The target is a bacterial Hpt domain-containing protein.

Target sequence: MTGDGLSSPVDLSYLQEYTDGDTEMIASLLDVFRETVSESLEVLKSAIQDPSMASWKSAAHKLKGAAGYVGATHMKALCDTAQNMDEGTLEEKQARFNEILYSYERVTLFLKERKL

Starting nanobody, numbered sequentially along the chain: QVQLQESGGGLVMTGGSLRLSCAVSGRTSSVFGSAWFRQAPGKEREFVSGMHVLERKTYSADSVKDRFTISRDKTKNTVYLQMNSLKPEDTAVYYCAASRSIDPDAVPDLGGYDYWGQGTQVTVSS

Structure prediction before any mutation:
């Protein structure tokens, strides 16, 4: 891929190790990953305008866990940063959401290119 | 869509051993957690031992962790419970359970299981 000086958005060896290379189970875990991230991103986005940090932290935690088991280390780190916010302005939350969304788009492209 | 069938229960003397089997069929690629629970007469169903695809270690209740071992044969789609050094207090109906949850922390949680077998009786005599 052009511009491949950046680290891979996904390390699939995590999933291969967990499943002993079971391609059907890998596909099932990736389906759950996409569903979890889709749902949690919607919650995180809605929580930008919520002065309470409870929904924000909960969604960030779920995103962090999902990113972890697919080996999306950069996405996981962004979600960890968001999870650890004890407070935030609308602008700060929007920035954290945008970078998480962008990292997920990179993950999605990577998986699509491998027919996963 | 997932079916579980236990076997291997029976009567055994104190100090003896049994191996329970749980044949798993159907959409097995969506099962991420497996566990054994047991229920003695008049008692609540309780966690015995479990495993999850996202964790290398297994989980066991304190009362059995030195005596019972959960394992899986992926080629046979079968989950086992090896029960050693059996005691009369191990007498119960043993249930196999399977979970679609990706959360390994829920392995000991009764509410985290989507599919259950019919149970197999284990009776340990003195």
């Amino acid at each position: 891929m052009t511009g491949d000086g950046l680290s891979s958005p996904v390390d699939l060896s995590y999933l291969q190790e967990y499943t002993d290379g079971d391609t059907e189970m890998i596909a099932s875990l990736l389906d759950v990953f996409r569903e979890t991230v889709s749902e949690s991103l919607e919650v995180l986005k809605s929580a930008i305008q919520d002065p309470s940090m409870a929904s924000w932290k909960s969604a960030a935690h779920k995103l962090k866990g999902a990113a972890g088991y697919v080996g999306a280390t950069h996405m996981k780190a962004l979600c960890d940063t968001a999870q650890n916010m004890d407070e935030g302005t609308l602008e700060e939350k929007q920035a954290r959401f945008n970078e998480i969304l962008y990292s997920y788009e990179r993950v999605t492209l990577f998986l699509k290119e491998r027919k996963l | 869509q997932v079916q579980l069938q236990e076997s291997g229960g029976g009567l055994v003397m104190t100090g003896g051993s049994l191996r329970l089997s749980c044949a798993v069929s159907g959409r097995t690629s969506s099962v991420f957690g497996s566990a054994w629970f047991r229920q003695a007469p008049g008692k609540e169903r309780e966690f015995v031992s479990g495993m999850h695809v996202l964790e290398r270690k297994t989980y066991s209740a304190d009362s059995v962790k030195d005596r019972f071992t959960i394992s899986r044969d992926k080629t046979k789609n079968t989950v086992y419970l090896q029960m050693n050094s059996l005691k009369p207090e191990d007498t119960a109906v043993y249930y196999c359970a399977a979970s679609r949850s990706i959360d390994p922390d829920a392995v000991p949680d009764l509410g985290g299981y989507d599919y259950w077998g019919q149970g197999t009786q284990v009776t340990v005599s003195s």

All structures and outcomes described here are model predictions, and none was measured in an experiment.

Once His52Asn + Pro104Lys was introduced, the nanobody became a tighter binder in the prediction. Neither original residue had held steady contact with the target. Asn52, in CDR2, now hydrogen-bonded to target Tyr69, while Lys104, in CDR3, grazed it. Binder Glu55 also gained a hydrogen bond and packing with Tyr69, and binder Arg56 formed a salt bridge to target Asp20. These gains apparently outweighed the loss of binder Ser29's backbone hydrogen bond to target Ser28 and some packing against target Met25 and Asp22. The two mutations could not be credited separately, and the variant became the parent, the design on which further changes were made.

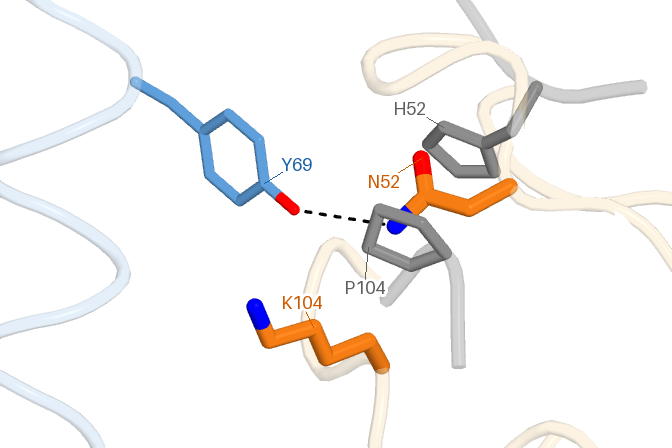
His52Asn + Pro104Lys beside target Tyr69, with old side chains in gray, new ones in orange and target residues in blue. In every panel, a dashed line is a polar contact in that particular model; the description keeps to bonds found in a majority of the models.

The binder with Ser30Ala + Glu55Arg was a far weaker predicted hit than the parent and could not be placed reliably on the target. Ser30, in CDR1, had only brushed target Ser28, whereas Glu55, in CDR2, had lain against target Tyr69 and hydrogen-bonded to it. Exchanging an acceptor for a long, positive donor may have disrupted that pairing, although the lost serine hydroxyl could also have mattered.

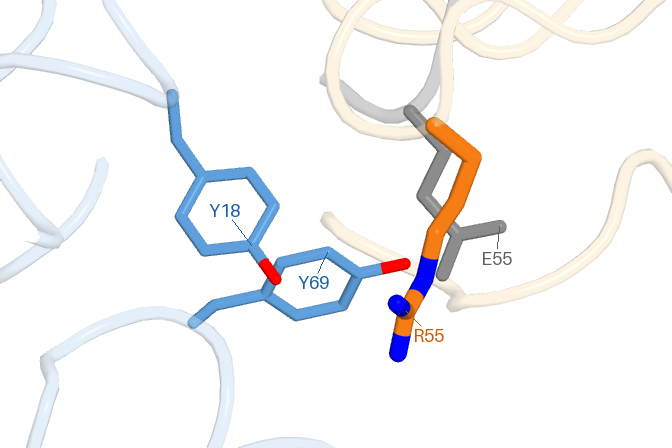
Glu55Arg laid onto the parent's pose, near target Tyr18 and Tyr69.

The Arg100Val variant looked like a much worse binder than the parent in the model, with no dependable binding orientation. Arg100, in CDR3, had made only glancing contact with target Val32 and Glu35, which hardly explained so large an effect. A short, neutral valine may have forfeited a longer-range attraction to the glutamate.

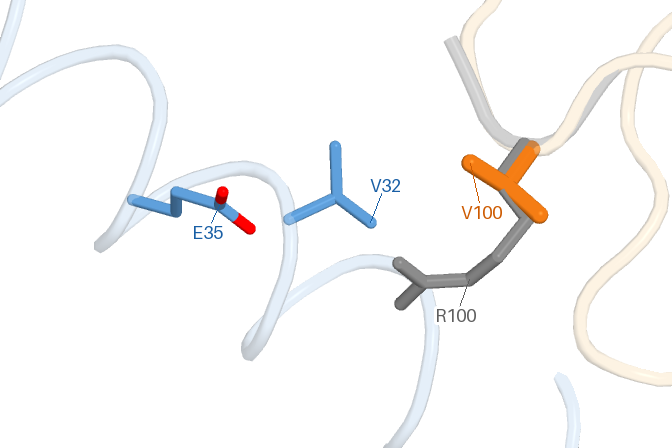
Arg100Val laid onto the parent's pose, near target Val32 and Glu35.

Variant Val53Ile was computed to be affinity-enhancing and became the parent. This CDR2 residue touched target Met25 only lightly both before and after, so its contacts did not explain the gain. The extra carbon may have subtly adjusted how the loop sat. In the new parent, binder Arg100 formed a salt bridge with target Glu35.

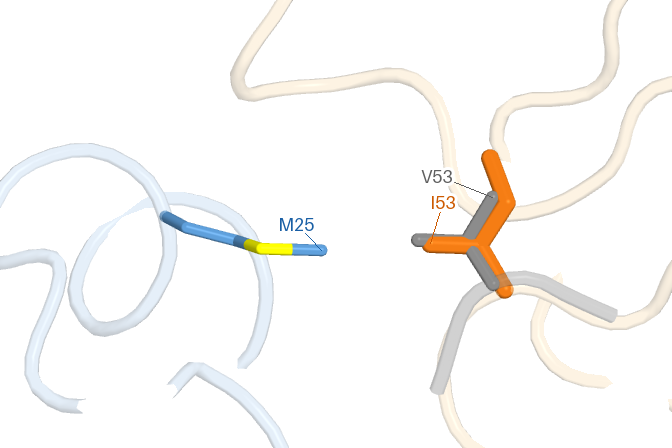
Val53Ile beside target Met25.

The sequence containing Arg100Tyr was predicted to bind far more loosely than the parent, and its placement was uncertain. Tyrosine retained bulk and could donate a hydrogen bond, but it had no positive charge to pair with target Glu35. Size alone therefore seemed insufficient at this position.

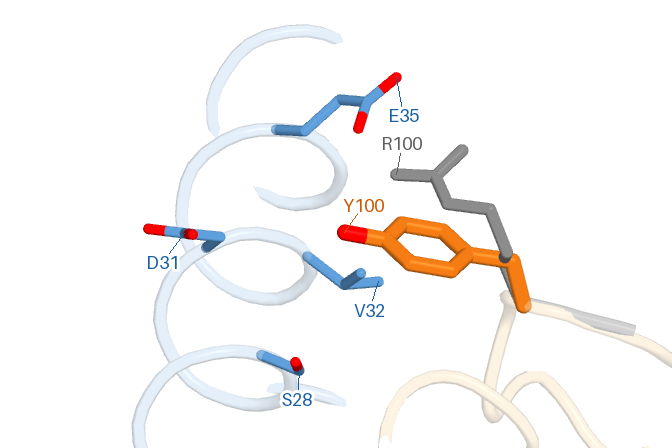
Arg100Tyr laid onto the parent's pose, near target Ser28, Asp31, Val32 and Glu35.

With Ser29Gly + Arg100Glu, the computed affinity fell sharply relative to the parent, and no reliable complex emerged. Glycine removed the CDR1 side chain that had rested against target Glu24 and Met25. Glutamate replaced the partner of target Glu35 with a like charge. Repulsion was a plausible cause, but the glycine's share was not isolated.

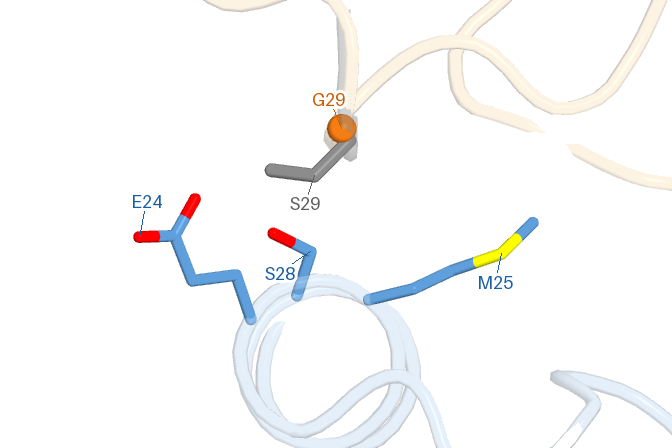
Ser29Gly laid onto the parent's pose, near target Glu24, Met25 and Ser28.

Once Arg100Asn was introduced, the nanobody became a much weaker binder in the model. The salt bridge to target Glu35 disappeared, leaving only a faint contact with target Val32. Asparagine was polar, but apparently lacked the reach and charge that this site favored.

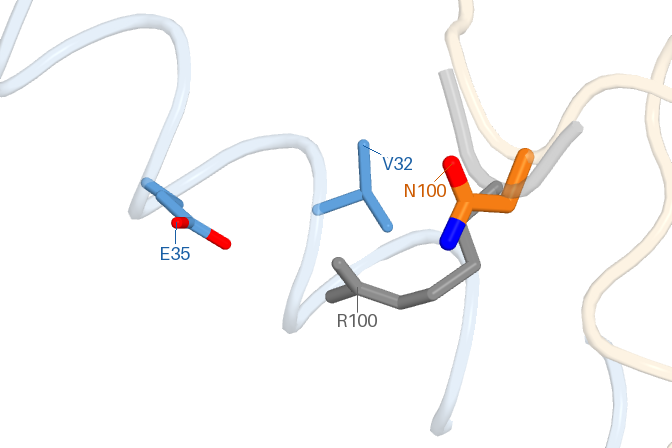
Arg100Asn near target Val32 and Glu35.

The binder with Ile102Gln was a far weaker computed hit than the parent, and its position on the target was unresolved. Ile102, in CDR3, had nestled among target Leu29, Val32, Ala66 and Tyr69. An amide in this largely nonpolar patch would give up water while finding few hydrogen-bonding partners, which probably accounted for the decline.

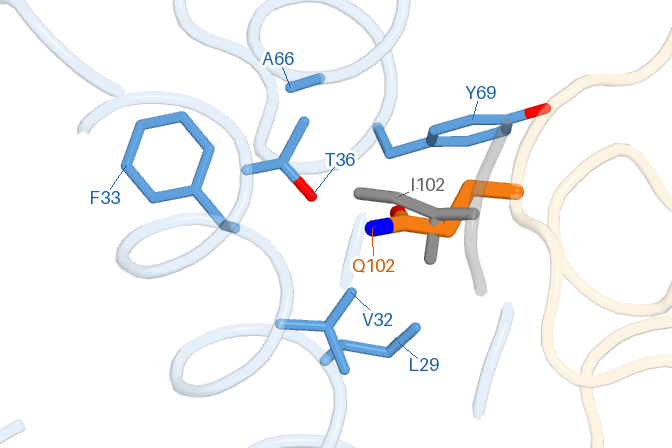
Ile102Gln among target Leu29, Val32, Phe33, Thr36, Ala66 and Tyr69.

The Arg27Glu + Asn52Leu variant looked like a much poorer binder than the parent in the prediction. Position 27, in CDR1, had no steady target contact with either side chain. Leu52 leaned against target Tyr69 but could not supply asparagine's hydrogen bond. Binder Arg56 also lost its hydrogen bond to the target's Glu17 backbone and its salt bridge to Asp20, and binder Arg100 parted from target Glu35. Nonpolar contact may have been a poor substitute at position 52, though added negative charge facing an acidic target could also have contributed.

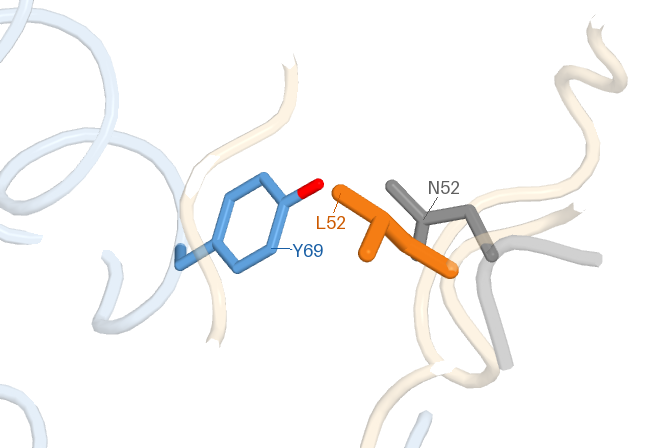
Asn52Leu beside target Tyr69.

Variant Ser29Trp + Phe32Tyr was predicted to be strongly affinity-lowering, and it yielded no trustworthy arrangement of the two proteins. In CDR1, Ser29 had sat against target Glu24 and Met25, and Phe32 against target Met25, Ser28, Leu29 and Val32. Tryptophan might have fitted poorly in the serine's place, or the tyrosine hydroxyl might have been stranded on a mostly hydrophobic surface. The pair did not distinguish these possibilities.

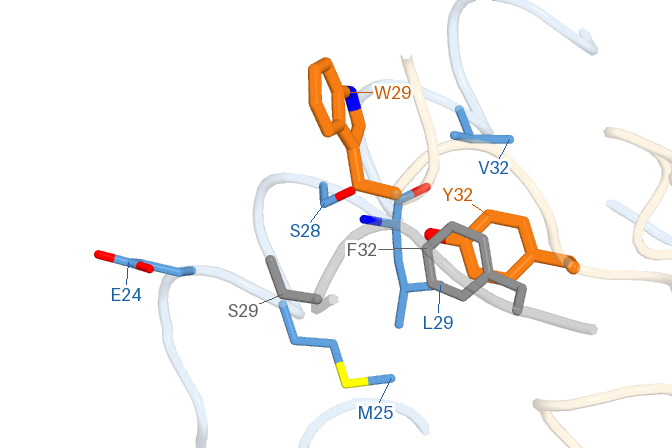
Ser29Trp + Phe32Tyr near target Glu24, Met25, Ser28, Leu29 and Val32.

The sequence containing Leu54Val + Arg100Tyr bound far more loosely than the parent in the model and could not be positioned with confidence. Leu54, in CDR2, had contacted target Tyr18, Leu29 and Tyr69, which a shorter valine might not span. Because Arg100Tyr had already been highly unfavorable alone, the result said little about position 54.

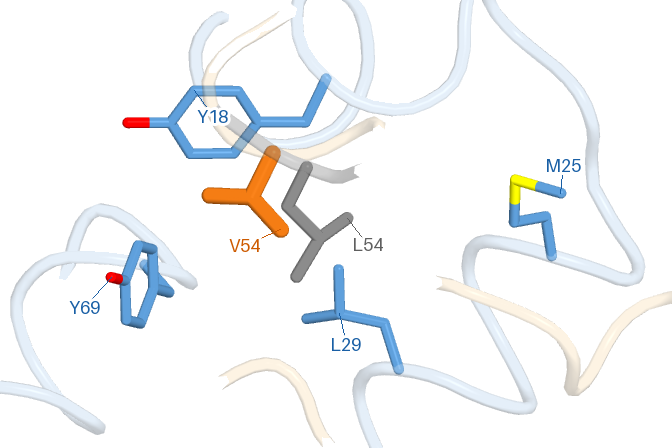
Leu54Val near target Tyr18, Met25, Leu29 and Tyr69.

For Arg56Tyr + Arg100His, the predicted affinity was greatly lowered relative to the parent, and the binding mode was unclear. Arg56, in CDR2, had hydrogen-bonded to the target's Glu17 backbone and paired with its Asp20, while Arg100 had paired with target Glu35. Tyrosine is neutral and histidine usually so, and the variant presumably surrendered both salt bridges at once.

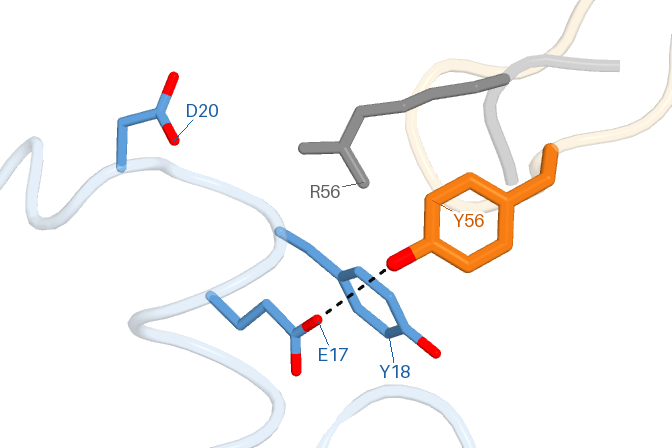
Arg56Tyr near target Glu17, Tyr18 and Asp20.

Once Asp109Asn + Asp114Gln was introduced, the nanobody became a tighter predicted binder, and this variant was adopted as the parent. Neither CDR3 position made steady target contact before or after, so direct interactions offered no explanation. Removing two negative charges may have eased repulsion from the acidic target or altered the loop's preferred shape. Neither mutation was tried alone.

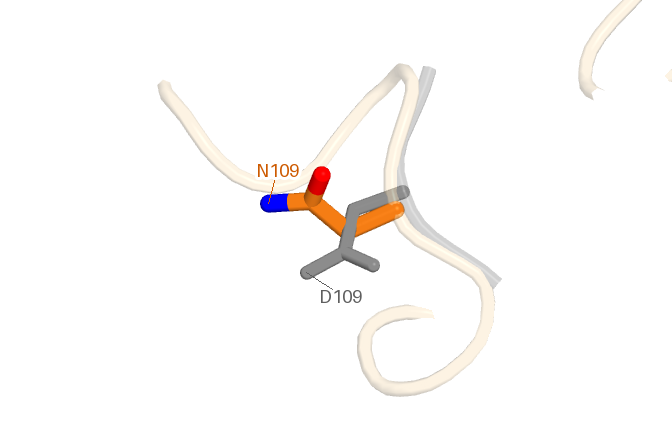
Asp109Asn, with no target residue close enough to be drawn.

The binder with Asp103Trp + Asp105Asn was a much weaker hit than the parent in the prediction and lacked a well-defined placement. These CDR3 aspartates had been directly engaged: Asp103 lay against target Lys62 and formed a salt bridge with it, and Asp105 hydrogen-bonded to target His61. Tryptophan could not keep the ion pair, and asparagine may have been a poorer partner for the histidine. Whether an aspartate could be spared thus seemed to depend on what it faced.

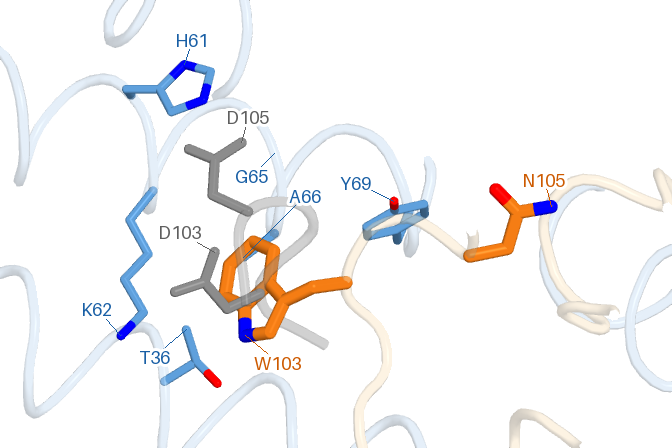
Asp103Trp + Asp105Asn near target Thr36, His61, Lys62, Gly65, Ala66 and Tyr69.

The Ser29Arg + Arg100Lys variant looked like a worse binder than the parent in the model. Arg29 kept serine's contacts with target Glu24 and Met25, extended to target Asp22, and formed salt bridges with both acids. Lys100, however, lost the bridge to target Glu35 and merely skimmed Val32, while binder Glu55 lost its hydrogen bond to target Tyr69. The decline was milder than with the other replacements of Arg100, perhaps because the charge was retained or because Arg29 partly compensated.

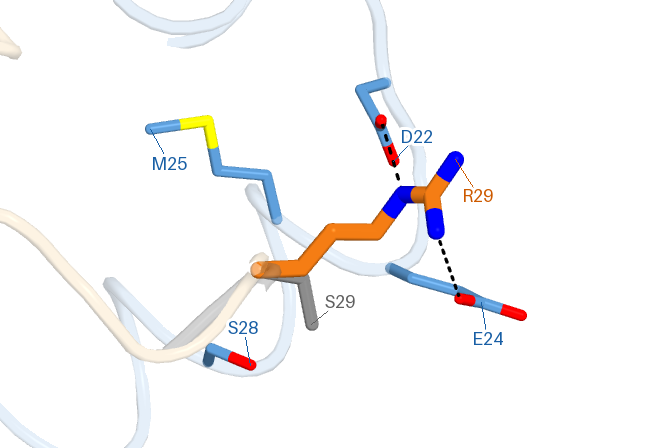
Ser29Arg near target Asp22, Glu24, Met25 and Ser28.

Variant Ser29Val was computed to be strongly affinity-lowering. Valine kept the contacts with target Glu24 and Met25 and added both packing and a backbone hydrogen bond with target Ser28, while binder Lys104 stopped resting against target Tyr69. These changes did not readily explain the size of the loss. A branched, nonpolar side chain may have suited this acidic edge poorly or shifted the binder's seating.

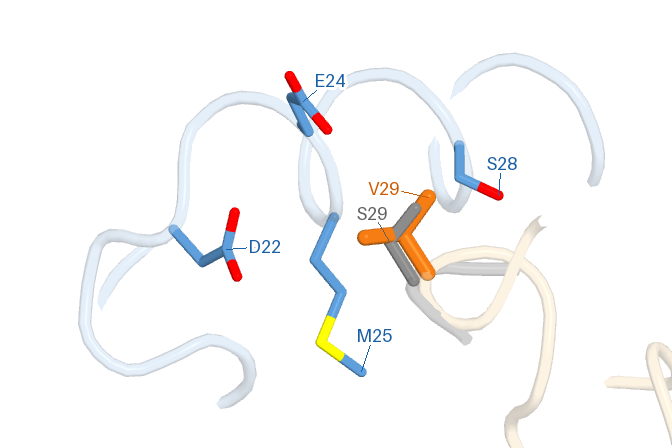
Ser29Val near target Asp22, Glu24, Met25 and Ser28.

The sequence containing Leu54Val + Arg56Ser was predicted to bind much more loosely than the parent, with no convincing docked structure. Valine shortened the side chain that had met target Tyr18, Leu29 and Tyr69, and serine removed the charge paired with target Asp20. CDR2 probably lost both hydrophobic and electrostatic support, in unknown proportions.

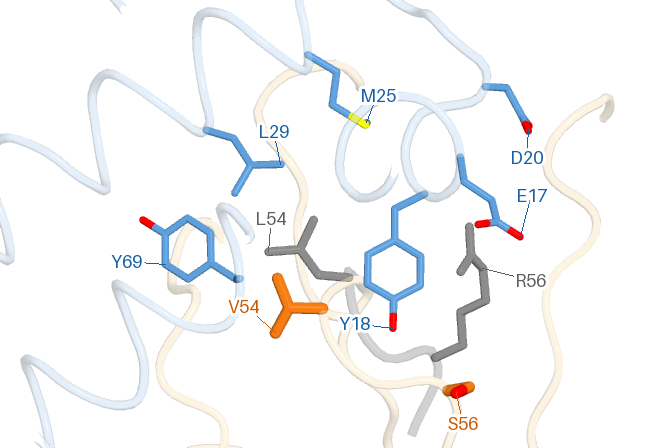
Leu54Val + Arg56Ser near target Glu17, Tyr18, Asp20, Met25, Leu29 and Tyr69.

The best design carried His52Asn + Val53Ile + Pro104Lys + Asp109Asn + Asp114Gln. It was predicted to bind far better than the starting nanobody, and its interface was modelled with confidence.

Final sequence: QVQLQESGGGLVMTGGSLRLSCAVSGRTSSVFGSAWFRQAPGKEREFVSGMNILERKTYSADSVKDRFTISRDKTKNTVYLQMNSLKPEDTAVYYCAASRSIDKDAVPNLGGYQYWGQGTQVTVSS

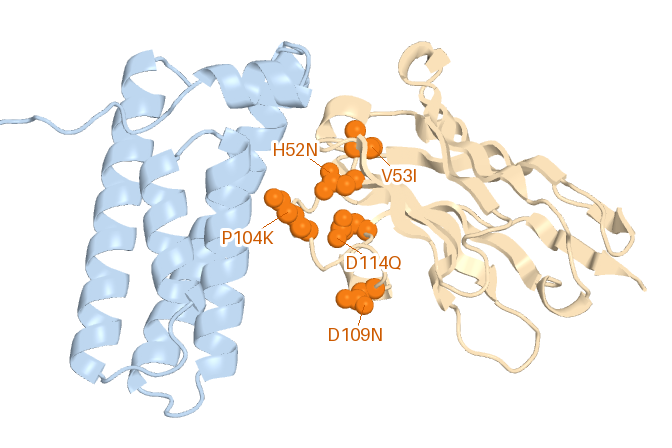
The final complex, with the target in pale blue, the binder in pale orange and side chains that differ from the start as orange spheres.

Overall, the predictions favored a nonpolar core bordered by matched polar groups. Binder Phe32, Leu54 and Ile102 covered the surface formed by target Tyr18, Met25, Leu29, Val32, Ala66 and Tyr69, with the clearest evidence for a hydrophobic side chain at position 102. Isoleucine was preferred to valine at neighboring position 53. Target Tyr69 served as a hub, hydrogen-bonding to binder Asn52 and Glu55 and also contacting Lys104.

Around this core, the favored design set binder Arg100 against target Glu35, and binder Arg56 and framework Lys74 against target Asp20. Binder Asp103 and Asp105 met target Lys62 and His61. In CDR1, Ser30 hydrogen-bonded to target Ser28, and no variant that replaced Ser29 improved on its parent.

The predictions argued most clearly against replacing Arg100, making position 102 polar or putting valine at position 29. Paired mutations also cautioned against shortening Leu54 or removing the polar partners of target Asp20, His61, Lys62 and Tyr69. Neutral amides were jointly favored over aspartates at binder positions 109 and 114, away from the interface, while acids were best retained where the target offered them a partner.